Mutating an antibody Fv against acyl carrier protein

The target was acyl carrier protein from Bacillota, which holds growing acyl chains during fatty acid synthesis.

Target sequence: MVFEKVAKILAEHKEIEVSEIHPESTLEELGLDSLDTVDLIMQFEDEFNVSLEMDEKIKTVGDIVKLIEDNME

Starting Fv: VH: QVQLQQWGAGLLKPSETLSLTCAVYGGSFTENRWSWIRQPPGKGLEWIGEIQHNGVTNYNPSLKSRVTMSVDTSKNQFSLKVSSVTAADTAVYFCARLSRERLAIDVWGKGTTVTVSS VL: QSVLTQPPSASGTPGQRVSISCSGSSSIIESSYVWWYQQLPGTAPKLLIFGDDKRPSGVPDRFSGSKSGTSASLAISGLRSEDEADYYCAARDIFKRRIVFGTGTKVTVL

The two are predicted to dock like this:
Amino acid sequence: MVFEKVAKILAEHKEIEVSEIHPESTLEELGLDSLDTVDLIMQFEDEFNVSLEMDEKIKTVGDIVKLIEDNME
Amino acid sequence: QVQLQQWGAGLLKPSETLSLTCAVYGGSFTENRWSWIRQPPGKGLEWIGEIQHNGVTNYNPSLKSRVTMSVDTSKNQFSLKVSSVTAADTAVYFCARLSRERLAIDVWGKGTTVTVSS
Amino acid sequence: QSVLTQPPSASGTPGQRVSISCSGSSSIIESSYVWWYQQLPGTAPKLLIFGDDKRPSGVPDRFSGSKSGTSASLAISGLRSEDEADYYCAARDIFKRRIVFGTGTKVTVL
């Protein structure tokens, strides 16, 4: 559920197919720079009704999904 | 196009609760985020926090223990409360819009001067 | 505590170019867009620059923004007496979940 929405948002942002995005995909290999990250974090906050604190250790789409899940509720 | 109108009590005694309200005109209430910023006399700008239309808040950690923000989506209004005020809370308080499109605070209320007596 | 540091003052004569720096950690300046505000005495701030270098409609093109490394800059070309104001940079710090304003720069037109 969370992964599917995250993947859709990422796919729309980079204009790629959602099938190209996997939990192990890194933000770097998806071509996301630091500025993309600001916009995307705010989109995730809007989508999931959360407030997120980014961590430099977050590297993969799966890491983002876990961050979101940990802040839901 | 978007306009912010703010109001609330401007003179407080120590230990009282500051309470301000901001009304949003011209649409976009659910599409953007809503902020409060303050400016002590002769000093710089301090971000107090932001609130989304669904009630999700994010507060400046330095003020978090004393700050509560809320929304009333039926009136397109958002509010700020700061408890246990002291003279250090004397400032001009601004409500503002954080534009999701520009990723910046781009519309400001005119400000409300709040003075906490000593 | 996140800090965006600006020089406390800058000055120039009419027609000159004035630049104002905004320095911060890489987690703020490199990782986010920088905004700039003009605040005339007794008024609310006005957005001059967003997205590091973009001007809202109605802001003259003599105001320009740029960013390099851990520093952002606002330049005012063709300085005019009405540019005498306080100027603030700002950015969102997604690692600390806050918006940070710079320390402010008072521009004086001589």

All structures and binding outcomes here were computed, and none was measured. Binder residues carry HC (heavy chain) or LC (light chain), and all others belong to the target. Numbering is sequential along each chain.

The starting Fv lay across an acidic helix and the loop after it. On the helix, HC R33 formed salt bridges with E45 and D46, and HC R100 with D39 and D46. Both rested against M42, as did HC L103 and LC R92. Along the loop, HC N54 and HC V56 met N49, while LC I94, LC F95 and LC R97 covered S51 to E56.

The first variant was LC S31A, at a CDR-L1 serine that grazed S34, L35 and V38. Here the mutation kept predicted binding steady and was not retained. Alanine grazed the same residues, suggesting that the hydroxyl added little.

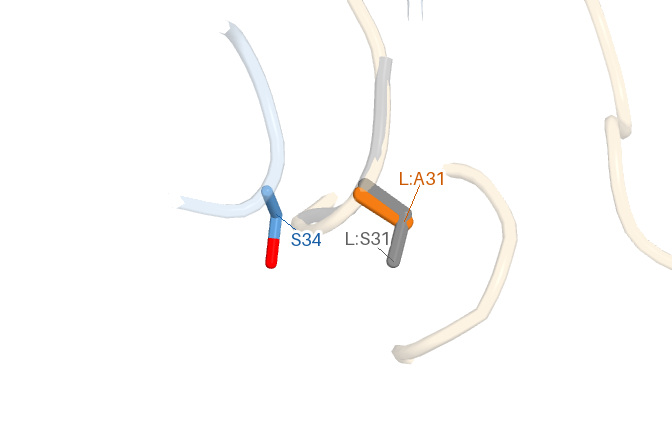
LC S31A beside target S34, with the old side chain gray, the new one orange and the target blue. The close-ups each come from a single predicted structure, whose polar contacts are dashed; the text goes by what most predictions agree on, which may be fewer bonds.

LC R97N replaced a CDR-L3 arginine that hydrogen-bonded to the S51 backbone, lay against L52 and formed a salt bridge with E53. Predicted binding moved upward, and this became the baseline. Asparagine gave up the salt bridge but hydrogen-bonded to S51 and the L52 backbone. A short amide may have suited the exposed loop backbone better.

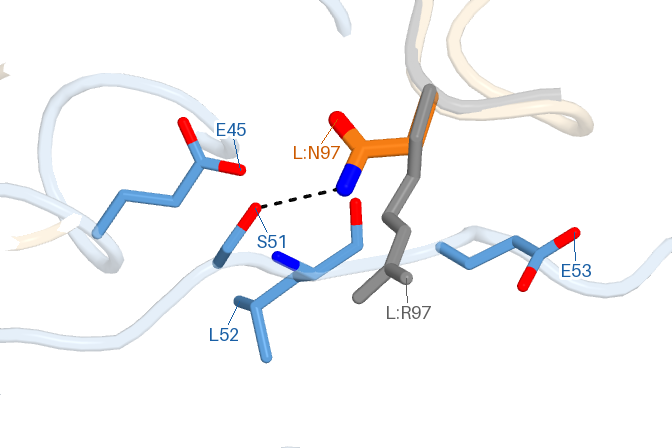
LC R97N with target E45, S51, L52 and E53.

LC S31T added a methyl group to the serine skimming S34 and V38. The variant performed on par with the baseline in the prediction and was set aside. Threonine settled against S34, apparently too peripheral a contact to matter.

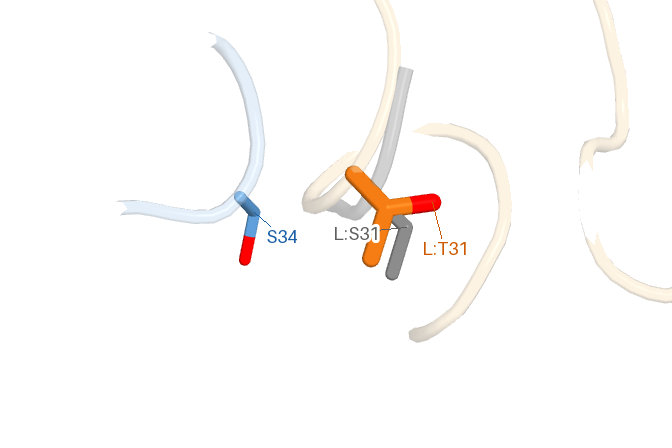
LC S31T beside target S34.

HC Q52R changed a CDR-H2 glutamine that only just reached E45, D46 and V50. The binder was predicted to outperform the baseline, and the mutation was kept. Arginine formed a salt bridge with D46 and hydrogen bonds to S51 and the backbones of E45 and V50, while LC N97 switched from S51 to E45. Length and positive charge probably let it tie the acidic helix end to the loop.

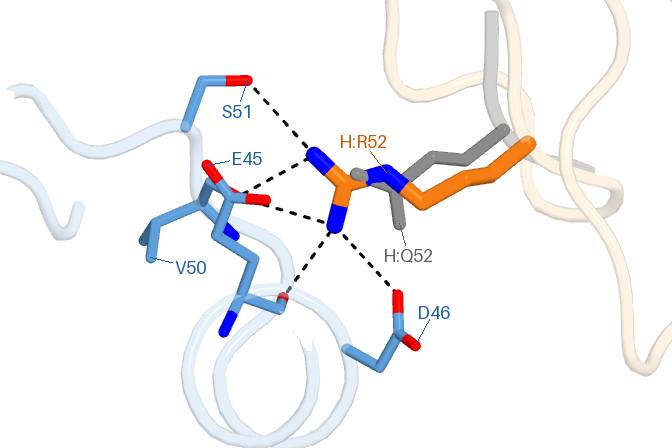
HC Q52R with target E45, D46, V50 and S51.

HC R33K altered the CDR-H1 arginine that paired with E45 and D46 and hydrogen-bonded to the M42 backbone. Carrying it, the Fv was expected to bind far more weakly, so the baseline stood. Lysine held only E45, and HC R100 lost its bridge to D39. Charge alone seemed unable to replace a guanidinium group serving several partners.

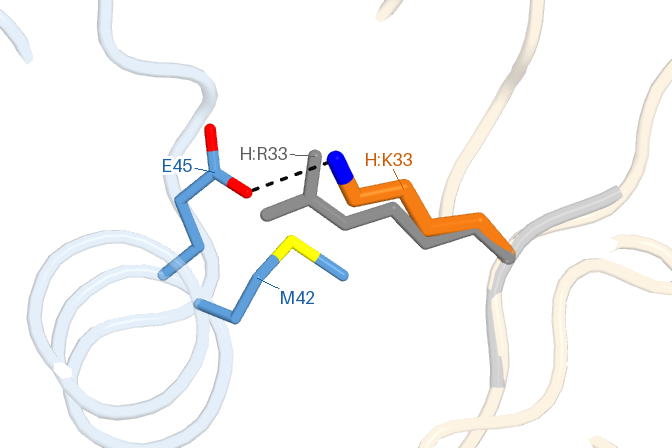
HC R33K with target M42 and E45, the old binder overlaid on the new pose.

LC S31G removed the side chain bordering S34, L35 and V38. The computed verdict was neutral, and serine stayed. Glycine still brushed S34 and V38, and LC Y33 gained contact with V38 to no evident benefit.

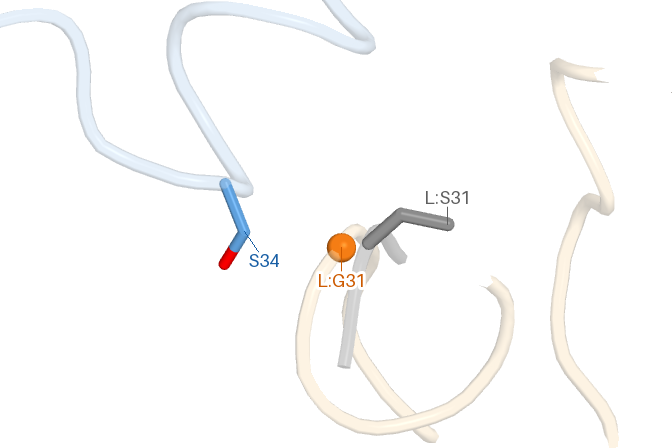
LC S31G beside target S34.

LC F95I and LC N97Y came together. The phenylalanine had covered M54 and D55, and the asparagine had hydrogen-bonded to E45 and the L52 backbone. The pair sharply lowered predicted binding and was dropped. Tyrosine kept a bond to E45 but not to the backbone, isoleucine scarcely reached M54, and LC I94 lost its packing there. The hold on the loop probably loosened, though this variant could not apportion the blame.

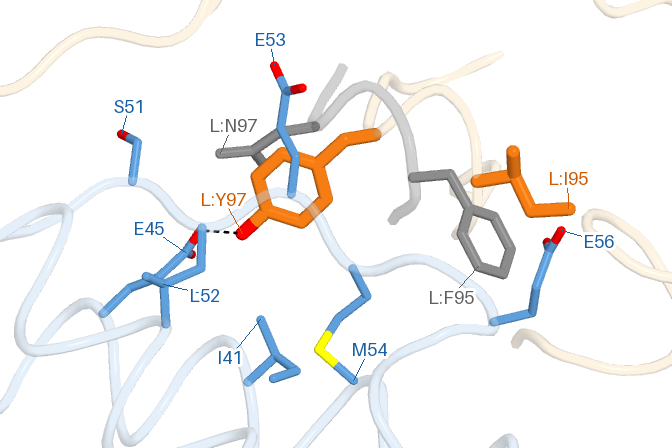
LC F95I and LC N97Y with target residues including E45, L52, E53 and M54.

HC N54S shortened a CDR-H2 residue hydrogen-bonded to N49. Predicted binding moved in neither direction, leaving the baseline unchanged. Serine lost the bond, which therefore appeared dispensable.

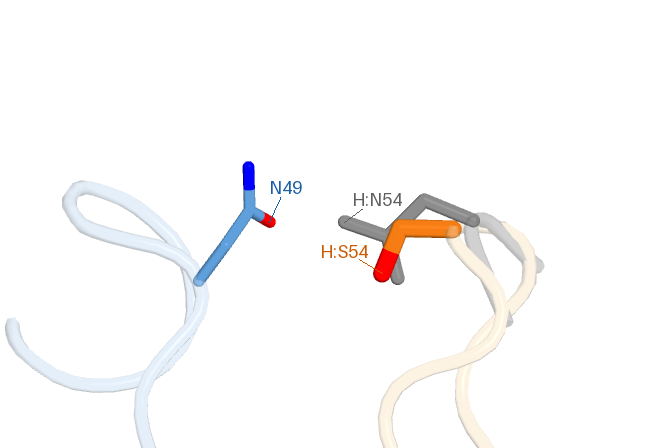
HC N54S beside target N49.

LC S32T changed a CDR-L1 serine at the fringe of L35 and V38. In the model, the variant matched the baseline and was not carried forward. Threonine stayed just as marginal, its methyl apparently finding nothing to fill.

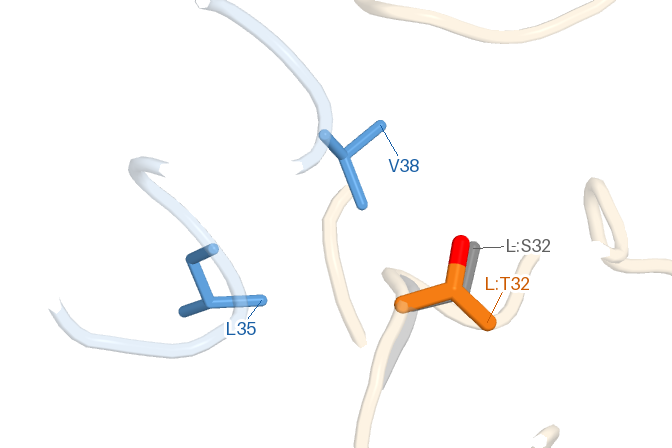
LC S32T with target L35 and V38.

HC V56I and LC Y33D changed a CDR-H2 valine resting on N49 and a CDR-L1 tyrosine resting on L35. Assessed together, they beat the baseline in predicted binding, and both were adopted. Each new residue kept its partner, while HC L103 gained L35 and LC R92 left M42. These contacts did not explain the gain, and neither mutation was tested alone.

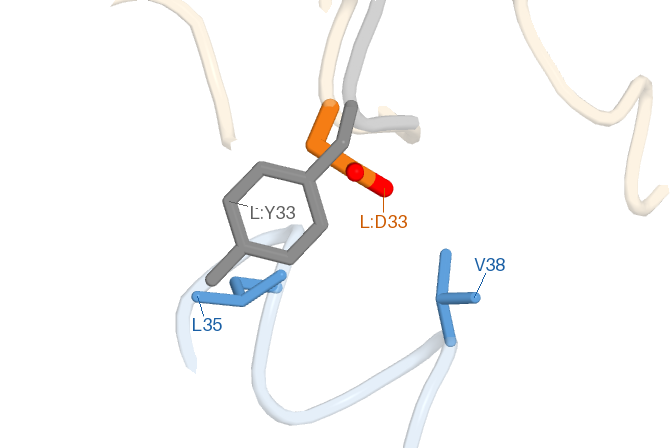
LC Y33D with target L35 and V38.

LC S31G was tried on this new baseline, where the serine lightly touched S34 and V38. With glycine, the Fv was expected to bind no differently, and serine remained. The same faint contacts persisted, again suggesting an unimportant side chain.

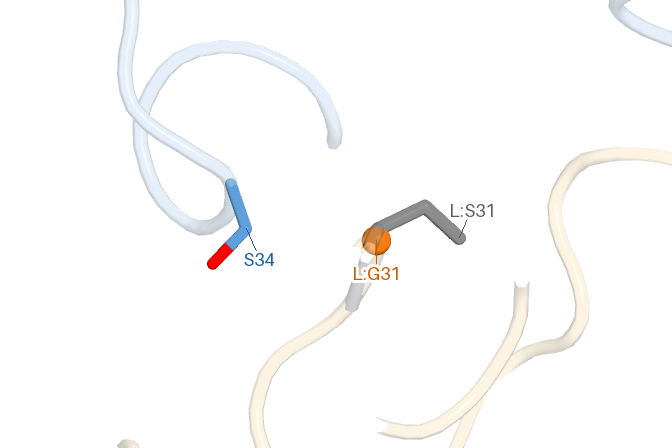
LC S31G near target S34.

HC L103K put a charge in place of the CDR-H3 leucine lying against L35 and D39. The computed verdict was a loss, and leucine stayed. Lysine formed a salt bridge with D39 and touched M42, but left L35. The ion pair probably did not repay the lost hydrophobic contact and the cost of partly burying a charge.

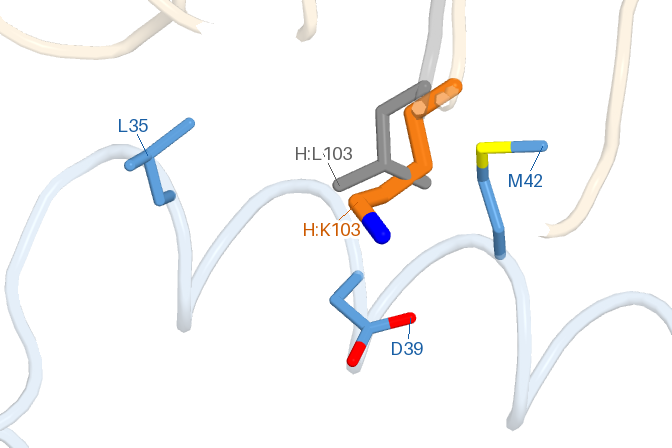
HC L103K with target L35, D39 and M42.

HC R52L replaced the arginine linking E45, D46, V50 and S51. This lowered predicted binding greatly and was discarded. Leucine merely grazed D46. Like the original glutamine, it presumably lacked the reach and charge for that network.

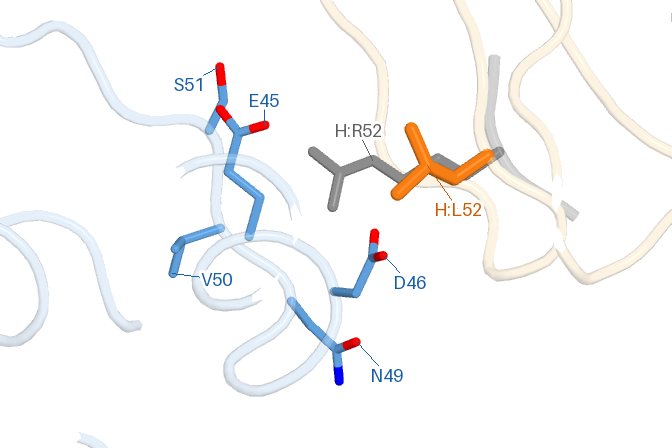
HC R52L with target E45, D46, N49, V50 and S51.

HC R100K was combined with LC N97I. The CDR-H3 arginine had bridged D39 and D46 across M42, and the asparagine had bonded to E45 and the L52 backbone. Predicted binding went down, and neither was kept. Lysine found no stable contact, while isoleucine lay along S51, L52 and E53 without hydrogen bonds. Lost polar contacts at either site could have been responsible.

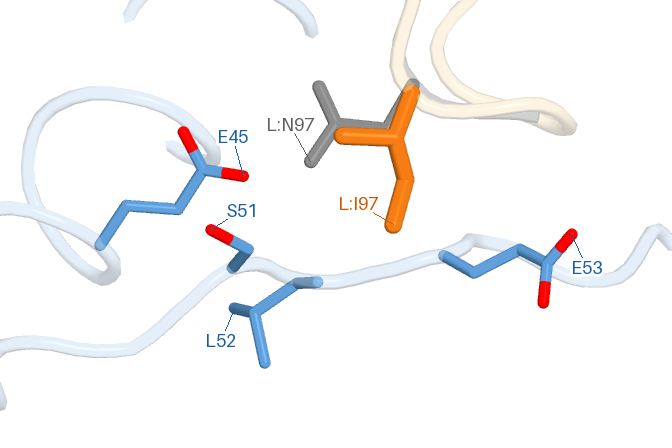
LC N97I with target E45, S51, L52 and E53.

HC T57N changed a CDR-H2 threonine in faint contact with S51. The variant was modelled as level with the baseline and was left behind. Asparagine engaged S51 no further, and HC R100 lost its bond to the D39 backbone at no apparent cost.

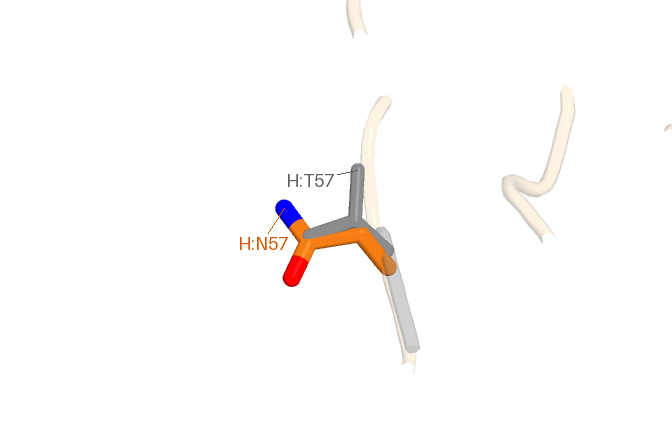
HC T57N, with no target residue near enough to draw.

LC F95I, now alone, removed the ring covering M54 and D55. The binder underperformed the baseline in the prediction, so phenylalanine was retained. Isoleucine met E56 instead, suggesting that the broad ring fitted this loop better. The mutation may thus have contributed to the larger loss when paired with LC N97Y.

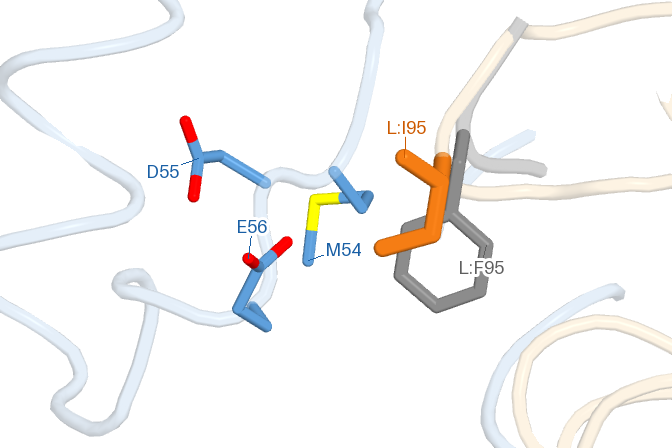
LC F95I with target M54, D55 and E56.

HC N54H was paired with LC I94F. The asparagine had hydrogen-bonded to N49, while the CDR-L3 isoleucine had nestled against I41 and M54 and shared a backbone hydrogen bond with M54. Carrying both, the Fv was predicted to be a much weaker binder, and the baseline held. Histidine preserved the N49 bond, whereas phenylalanine traded I41 for T37 and lost the backbone bond. The bulky ring was a plausible cause, but it was not tested separately.

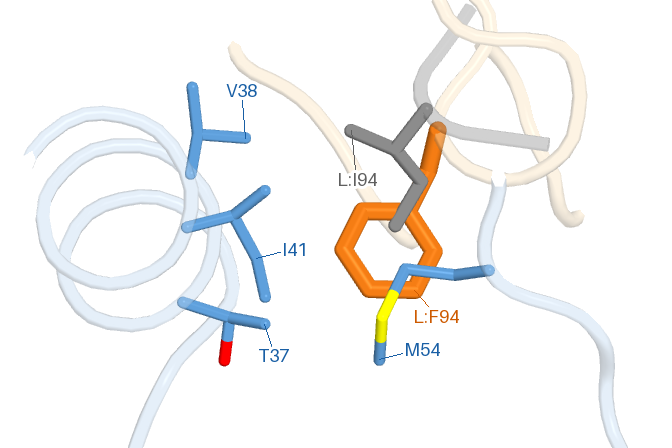
LC I94F with target T37, V38, I41 and M54.

The best design carried HC Q52R, HC V56I, LC Y33D and LC R97N. It was predicted to bind far better than the start, with a confidently modelled interface.

Final Fv: VH: QVQLQQWGAGLLKPSETLSLTCAVYGGSFTENRWSWIRQPPGKGLEWIGEIRHNGITNYNPSLKSRVTMSVDTSKNQFSLKVSSVTAADTAVYFCARLSRERLAIDVWGKGTTVTVSS VL: QSVLTQPPSASGTPGQRVSISCSGSSSIIESSDVWWYQQLPGTAPKLLIFGDDKRPSGVPDRFSGSKSGTSASLAISGLRSEDEADYYCAARDIFKNRIVFGTGTKVTVL

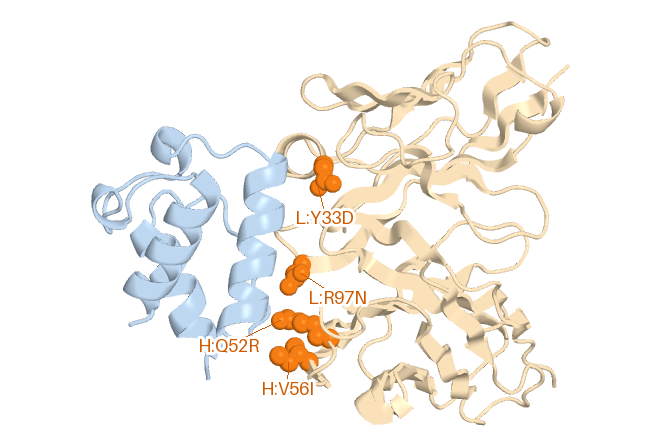
The final complex, with the target pale blue, the binder pale orange and the mutated side chains as orange spheres.

Overall, the predictions favored arginines at HC 33, HC 52 and HC 100, where they could engage both the carboxylates and the backbone of the target helix around D39, E45 and D46. Along the loop, they favored a short hydrogen-bonding amide at LC 97, isoleucine at LC 94 with its backbone bond to M54, and an aromatic ring at LC 95. Leucine suited HC 103 beside L35, while HC I56 and LC D33 were supported only as a pair. LC 31, LC 32, HC 54 and HC 57 accepted small substitutions without gain. The predictions argued against lysine at HC 33 or HC 103, leucine at HC 52 and isoleucine at LC 95. Less certainly, since these came only in pairs, they also disfavored lysine at HC 100, phenylalanine at LC 94, and tyrosine or isoleucine at LC 97.